Side-chain substitutions in a minibinder against a Ferrimonas DUF4826 protein

The starting design was a 70-residue minibinder with four helices, set against a DUF4826 family protein from Ferrimonas, or possibly one domain of it. All structures were modeled, and every binding outcome is a prediction from those models rather than a measurement.

Target sequence: MTEQQQPPQQEQEWIRTQFQKANRHMAEKGLIPGKVYDKECRVLPPFLALWKIMESGSGKRYWVLSGDLPADLMQDTHIEDARDALRHFSLNWQMKAENIRRTTQDKTQLEYAALLINRAEAMSQMQMDERFWSGEAKA

Starting binder: DEDELTEEEIIESIRVSSVSKEVRLKYLEYWLKMQKELEKELKENGGAFYKLYKKFPSKDLKKEYEKLLQ

Modelled complex:
Amino acid sequence: MTEQQQPPQQEQEWIRTQFQKANRHMAEKGLIPGKVYDKECRVLPPFLALWKIMESGSGKRYWVLSGDLPADLMQDTHIEDARDALRHFSLNWQMKAENIRRTTQDKTQLEYAALLINRAEAMSQMQMDERFWSGEAKA
Amino acid sequence: DEDELTEEEIIESIRVSSVSKEVRLKYLEYWLKMQKELEKELKENGGAFYKLYKKFPSKDLKKEYEKLLQ
């Protein structure tokens, strides 16, 4: 009853899709995905995943967010772990949405801002809920 | 050496948060409720995003929610 088991096939497929989405997002930003810091990544299926990936050419490390939300990335600068990365993404999305609201009347952009706020709130609630992060070993 | 993990090795090695069925259902209901509220807001705005966004973010969430209810 206590043997280690791989995630169910459907969950693994979702995770694989999210990894591919994360790599694709890096490429769209002109970054070549390289080393994956698998021990620092954290996946919260079926909602979201946080990937720590080094950009091949520069050696710079990035946190990449994927899931049932738009993909995003940010350079790793003193971010403690995946939970802390999620907090930063949530705050950044709130600021981005506010900036969009202040600077445009384009309905499509304003709708995108609404999506960002909607998902940032969900991300914040999950970031604050210890049950997603319990059992994480201290570095 | 970078020791390039294959995609399969990465998927097997990453840490997946394990939460109870209760917690998963709570957040599935929460995300689905928020998605419905967002869709209502977008329809009222009349912009193009709703029509152009062909993949609702909550499609996989809805499938998982229905599975857990079985």

The binder's first helix lay against the target's Arg16 and Phe19, and the following loop paired its backbone with the target's strand at Val43. The second helix set Tyr27 and Trp31 against the target's Phe47 and Met126, while the third and fourth reached the target's Glu111 and Pro46, respectively. Each mutant was compared with the parent, the best design up to that point.

The first mutant changed leucine 28 to alanine and phenylalanine 49 to isoleucine, and was probably a worse binder. Ala28 still reached the target's Phe47 but no longer its Pro46. Ile49 kept the target's Thr108 and gained Tyr112, but lost Glu111 and Leu115. Thinner packing at either site could have been responsible.

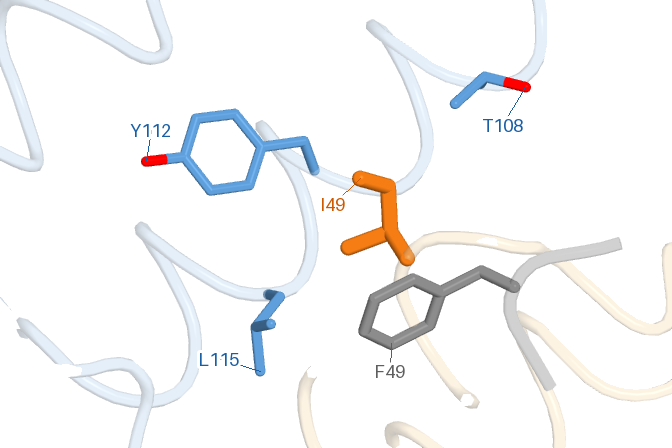
Phenylalanine 49 to isoleucine near target Thr108, Tyr112 and Leu115, with the old binder overlaid on the new pose (old side chain gray, new orange, target residues blue). These views use one predicted model apiece and draw its polar contacts as dashes; only those that persist from model to model count as bonds in the text.

Introducing glutamate 12 to tyrosine and serine 17 to methionine decreased the predicted affinity. Tyr12 settled against the target's Gln6, and Met17 added packing on its Trp133. Methionine, however, could not replace the serine's hydrogen bonds to target Arg42 and the Phe132 backbone, which may have mattered more.

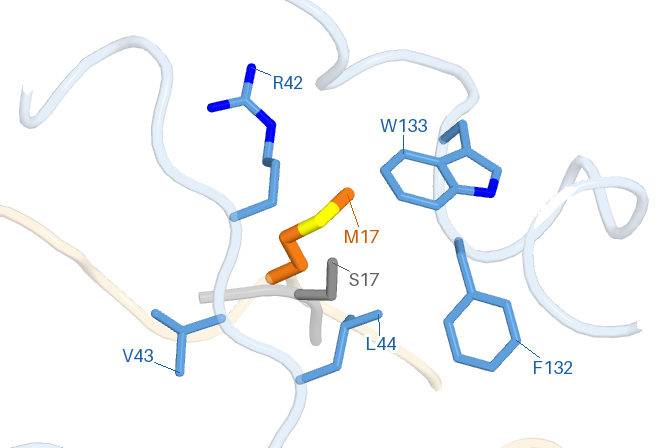
Serine 17 to methionine, with target Arg42, Val43, Leu44, Phe132 and Trp133.

The predicted effect of serine 13 to aspartate with leucine 42 to asparagine was strongly negative. Ser13 had hydrogen-bonded to the target's Asp38, whereas Asp13 put a second negative charge beside it. Asn42 hardly reached the target's Glu111, against which leucine had rested. Repulsion and lost packing were both plausible causes.

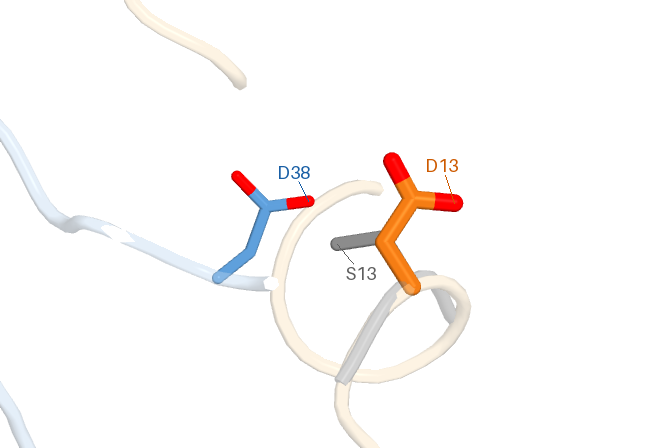
Serine 13 to aspartate, with target Asp38.

As a result of arginine 15 to leucine and glycine 47 to arginine, computed affinity fell sharply. Arg15 had lain along the target's Arg42 and paired backbones with its Val43. Leu15 lost both contacts and met the target's Gln12 instead, while Arg47 lost glycine's backbone hydrogen bond to target Glu111. Both binder loops seemed to have slipped from their moorings.

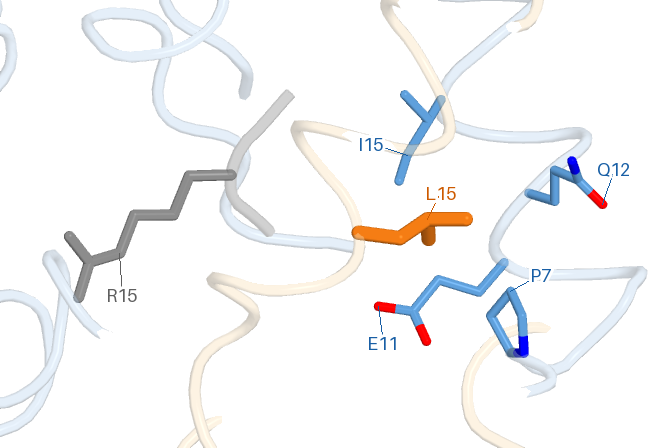
Arginine 15 to leucine, with target Pro7, Glu11, Gln12 and Ile15 and the old binder overlaid on the new pose.

A mutant combining glutamate 12 to valine, isoleucine 14 to glutamine and arginine 24 to proline was predicted to be a much worse binder. It could not be placed reliably on the target, so its contacts were unknown. In the parent, Glu12 had been marginal, Ile14 had nestled against target Asp38, Cys41, Val43 and Trp51, and Arg24 had formed a salt bridge with target Glu11. A polar group in that largely nonpolar pocket, or a proline in the second helix, could have been disruptive.

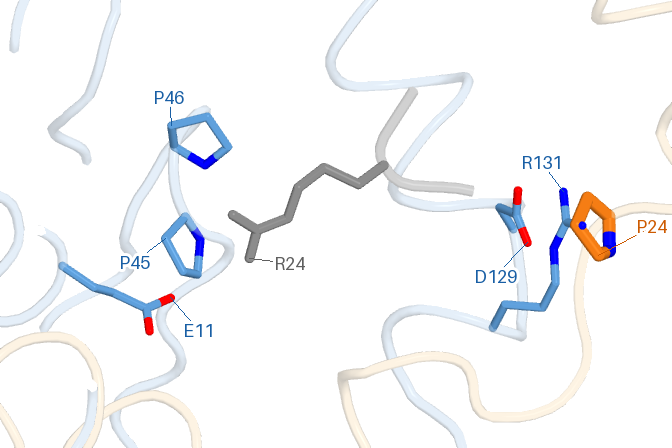
Arginine 24 to proline, overlaid on the parent's pose, with target Glu11, Pro45, Pro46, Asp129 and Arg131.

Introducing glutamate 8 to tyrosine, valine 23 to tyrosine and phenylalanine 49 to leucine lowered the modeled affinity. Tyr8 only grazed the target's Arg16. Tyr23 gained a hydrogen bond to target Asp129, but the binder's nearby Tyr27 shifted away from target Gln125. Leu49 kept target Glu111 and lost Thr108 and Leu115. The losses apparently outweighed the new bond.

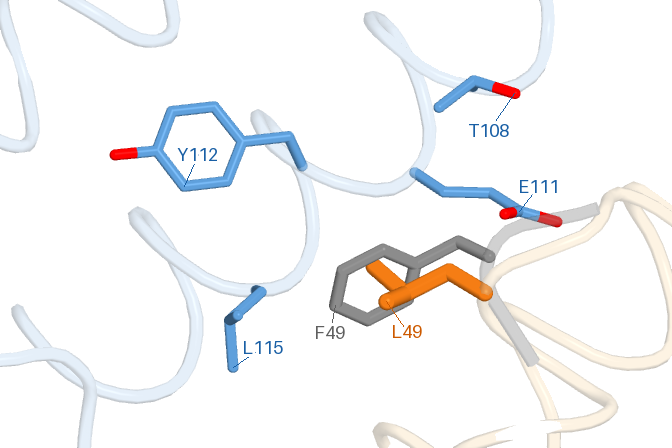
Phenylalanine 49 to leucine, with target Thr108, Glu111, Tyr112 and Leu115.

The combined effect of arginine 24 to lysine, methionine 34 to serine and leucine 61 to tryptophan on predicted binding was severely negative. Lys24 lost the salt bridge to target Glu11, and Ser34 gave up methionine's packing on target Asn118 and Ala122. Leu61 had fitted against the target's Pro46, Phe47 and Asp68, but tryptophan, perhaps too bulky, made no lasting contact.

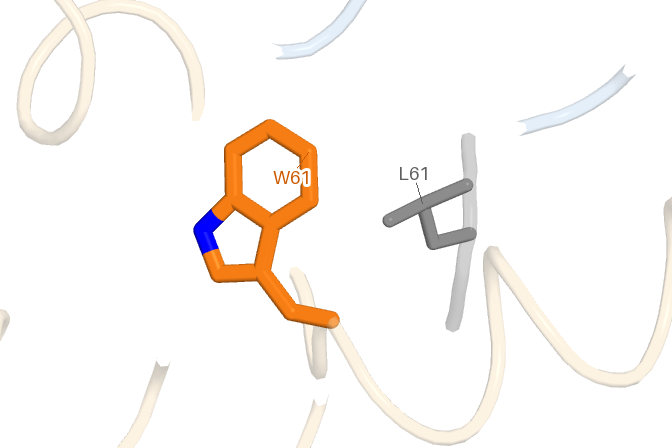
Leucine 61 to tryptophan, with the old binder overlaid on the new pose and no target residue near enough to draw.

With leucine 42 to methionine and phenylalanine 49 to tyrosine, the expected affinity held about level. Both residues kept their contacts, with Met42 adding the target's Leu115 and Tyr49 its Tyr112. These conservative substitutions seemed to cover much the same surface, and the parent was retained.

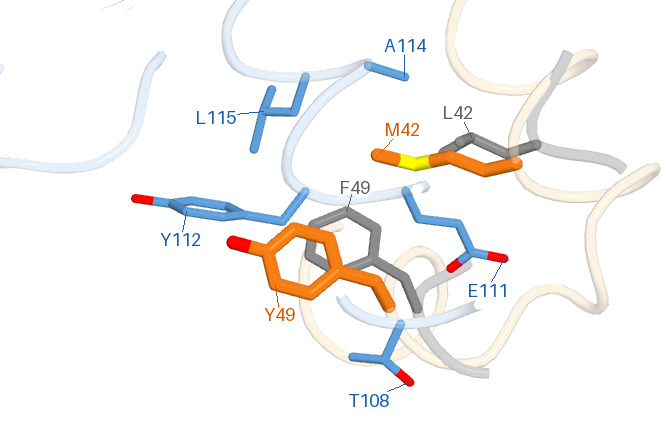
Phenylalanine 49 to tyrosine and leucine 42 to methionine, with target Thr108, Glu111, Tyr112, Ala114 and Leu115.

Changing methionine 34 to threonine and leucine 61 to tyrosine gave what was probably a far worse binder. Thr34 gained a hydrogen bond to target Asn118 but lost the packing there and on Ala122. Tyr61 hydrogen-bonded to target Asp68 but left Pro46. Polar bonds appeared to be poor substitutes for close nonpolar fit, although the two sites could not be judged separately.

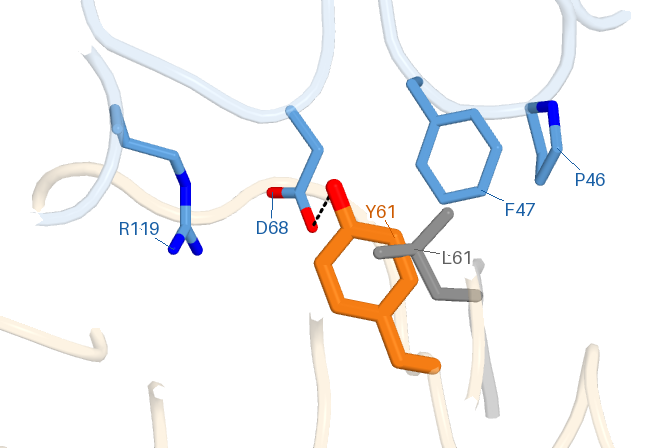
Leucine 61 to tyrosine, with target Pro46, Phe47, Asp68 and Arg119.

Introducing arginine 15 to lysine, tyrosine 53 to valine and proline 57 to leucine increased the predicted affinity. Lys15 lost a hydrogen bond to target Gly135 but preserved the packing on Arg42 and the backbone pairing with Val43. Position 53 made no stable contact before or after. Leu57 rested on the target's Asp68, which proline had only brushed, and the binder's Ser58 gained a hydrogen bond to that residue. A firmer hold there may have helped. All three substitutions passed into the new parent.

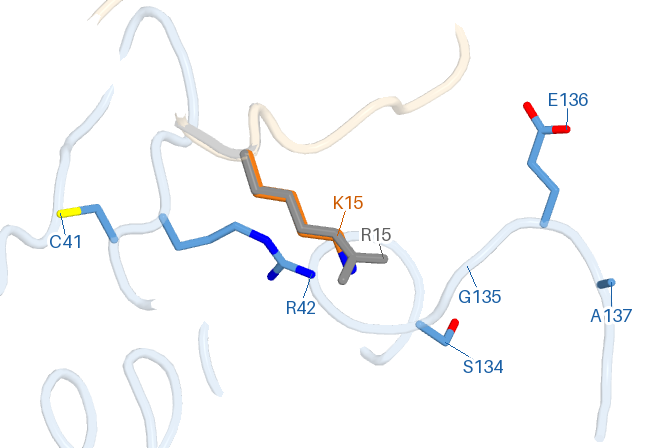
Arginine 15 to lysine, with target Cys41, Arg42, Ser134, Gly135, Glu136 and Ala137.

The modeled effect of serine 18 to arginine with phenylalanine 49 to isoleucine was positive. Ser18 had scarcely met the target, whereas Arg18 formed a salt bridge with target Glu11 and a hydrogen bond to the Lys138 backbone. Ile49 lost a backbone bond to target Glu111 but packed on Thr108, Glu111, Tyr112 and Leu115, the last now also touched by the binder's Val53. Isoleucine had fitted less fully in the first mutant, suggesting that its value depended on its surroundings. This mutant became the parent.

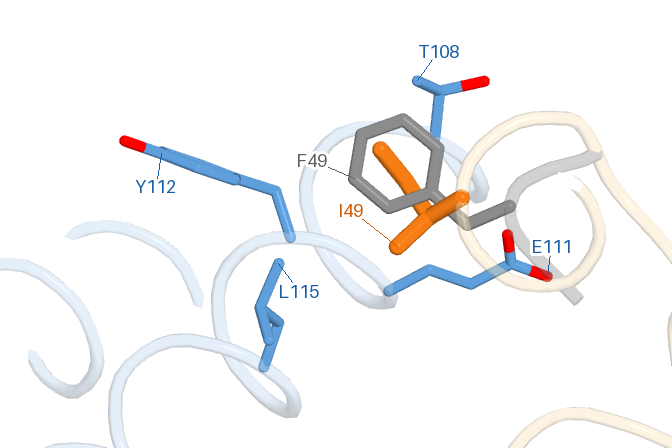
Phenylalanine 49 to isoleucine, with target Thr108, Glu111, Tyr112 and Leu115.

After glutamate 8 to aspartate and arginine 24 to leucine, computed affinity stayed about the same. Asp8 preserved the salt bridge that Glu8 now made with target Arg16. Arg24 had only glancing contacts in this parent, so probably little was lost when leucine replaced it and leaned on target Phe47. The parent was kept.

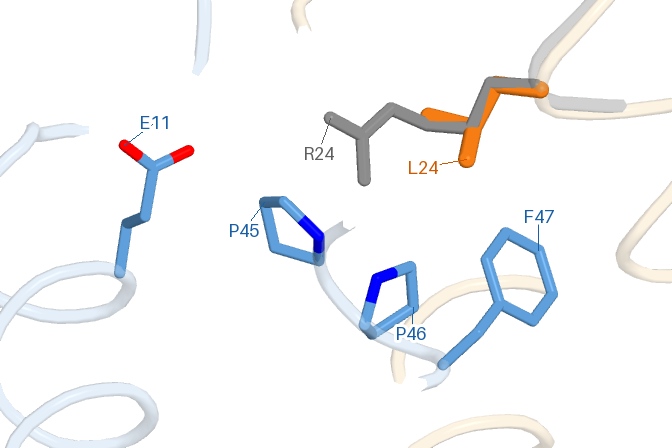
Arginine 24 to leucine, with target Glu11, Pro45, Pro46 and Phe47.

The mutant with asparagine 45 to arginine and isoleucine 49 to alanine was likely a worse binder. Arg45 engaged target Lys107 and Glu111 more closely than asparagine had. Ala49, however, seemed too small to cover the target's Thr108, Tyr112 and Leu115, and new contacts from the binder's Phe56 and Leu57 apparently did not compensate.

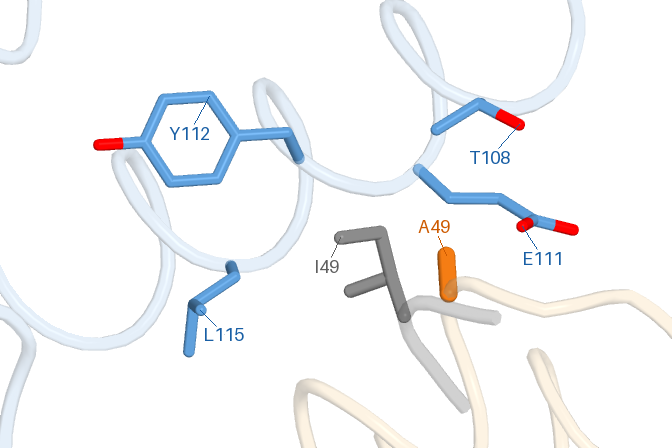
Isoleucine 49 to alanine, with target Thr108, Glu111, Tyr112 and Leu115.

Introducing valine 23 to glutamine and leucine 61 to aspartate greatly decreased the expected affinity. Gln23 added a hydrogen bond to target Arg131, but the binder's Tyr27 again lost target Gln125. Asp61 abandoned all of leucine's contacts, plausibly because a carboxylate suited neither the target's nonpolar Pro46 and Phe47 nor its acidic Asp68.

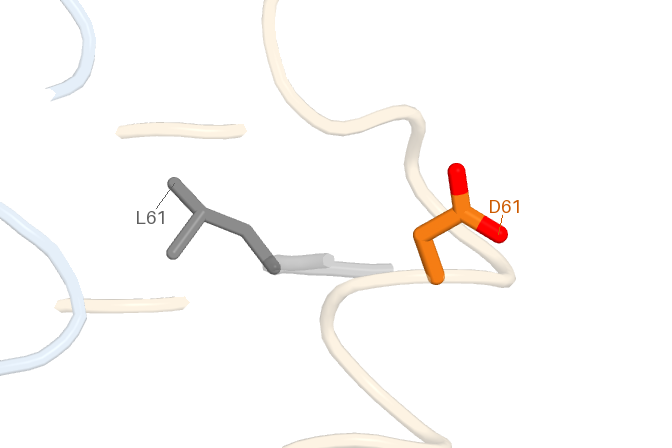
Leucine 61 to aspartate, with the old binder overlaid on the new pose and no target residue within drawing range.

The predicted effect of arginine 18 to valine with leucine 38 to tyrosine was heavily negative. Val18 touched target Lys138 but could not form the salt bridge to Glu11. Tyr38 kept target Ala114 while losing Leu115 and Asn118, suggesting that the ring fitted this helix face poorly.

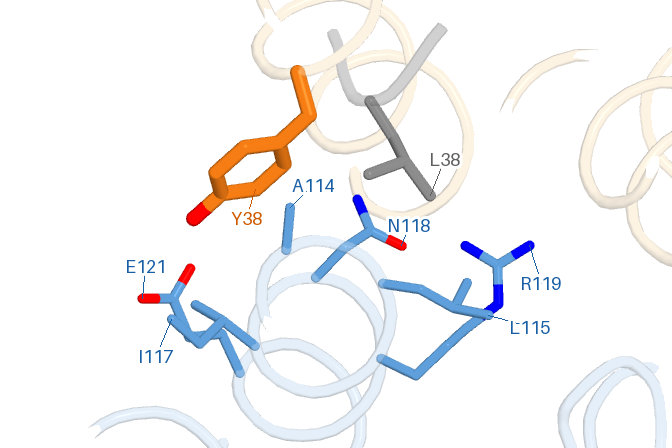
Leucine 38 to tyrosine, with target Ala114, Leu115, Ile117, Asn118, Arg119 and Glu121.

As a result of glutamate 7 to glutamine, asparagine 45 to glutamate and leucine 57 to valine, modeled affinity decreased. Gln7 still lay on target Arg16 and Phe19 but lost the salt bridge to Arg16 and the hydrogen bond to Gln20. Glu45 lost asparagine's faint contacts, and the shorter Val57 hardly reached target Asp68. Any of these losses could have contributed.

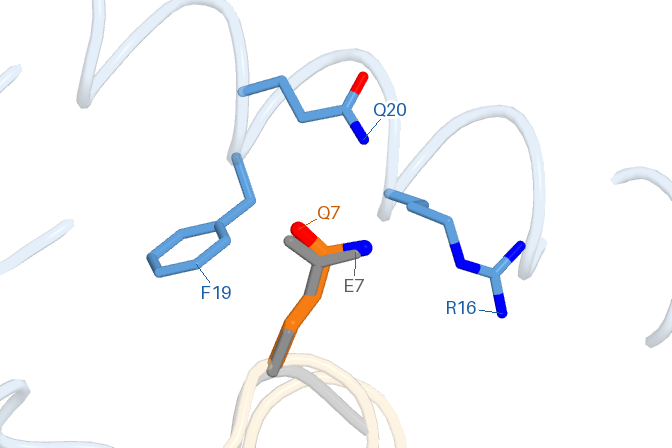
Glutamate 7 to glutamine, with target Arg16, Phe19 and Gln20.

The best design was therefore the eleventh mutant, carrying Lys15, Arg18, Ile49, Val53 and Leu57. Its interface was modeled with confidence, and it was predicted to bind better than the starting design.

Final binder: DEDELTEEEIIESIKVSRVSKEVRLKYLEYWLKMQKELEKELKENGGAIYKLVKKFLSKDLKKEYEKLLQ

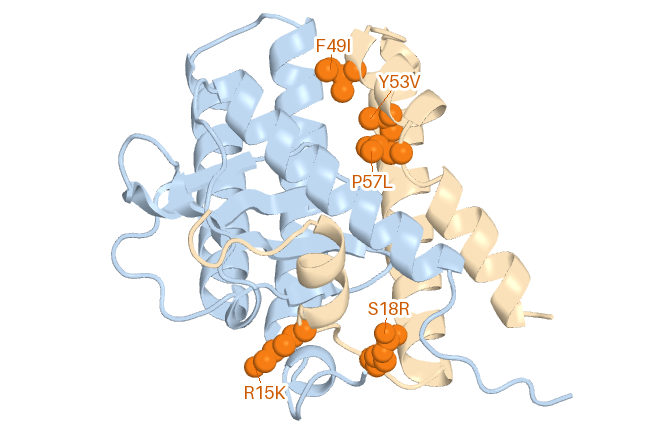
The final complex, with the target pale blue, the binder pale orange and the substituted side chains as orange spheres.

Because substitutions always came in groups, the preferences at single positions remained inferences. The predictions favored a nonpolar core of binder Ile14, Tyr27, Leu28, Trp31 and Leu61 against the target's Val43, Pro46, Phe47 and Met126. They also favored binder Met34, Leu38 and a sizable hydrophobic residue at 49 along the target helix from Thr108 to Ala122, with Leu57 beside target Asp68.

Around that core, the models preferred an acid at binder position 7 facing target Arg16, serines at 13 and 17 for hydrogen bonding, a long basic residue at 15 with its backbone paired to target Val43, and arginine at 18 facing target Glu11. They argued against acids facing target Asp38 or Asp68, aromatic rings at binder positions 38 and 61, small residues at 28, 34 and 49, proline in the second helix, and new hydrogen bonds bought at the cost of packing.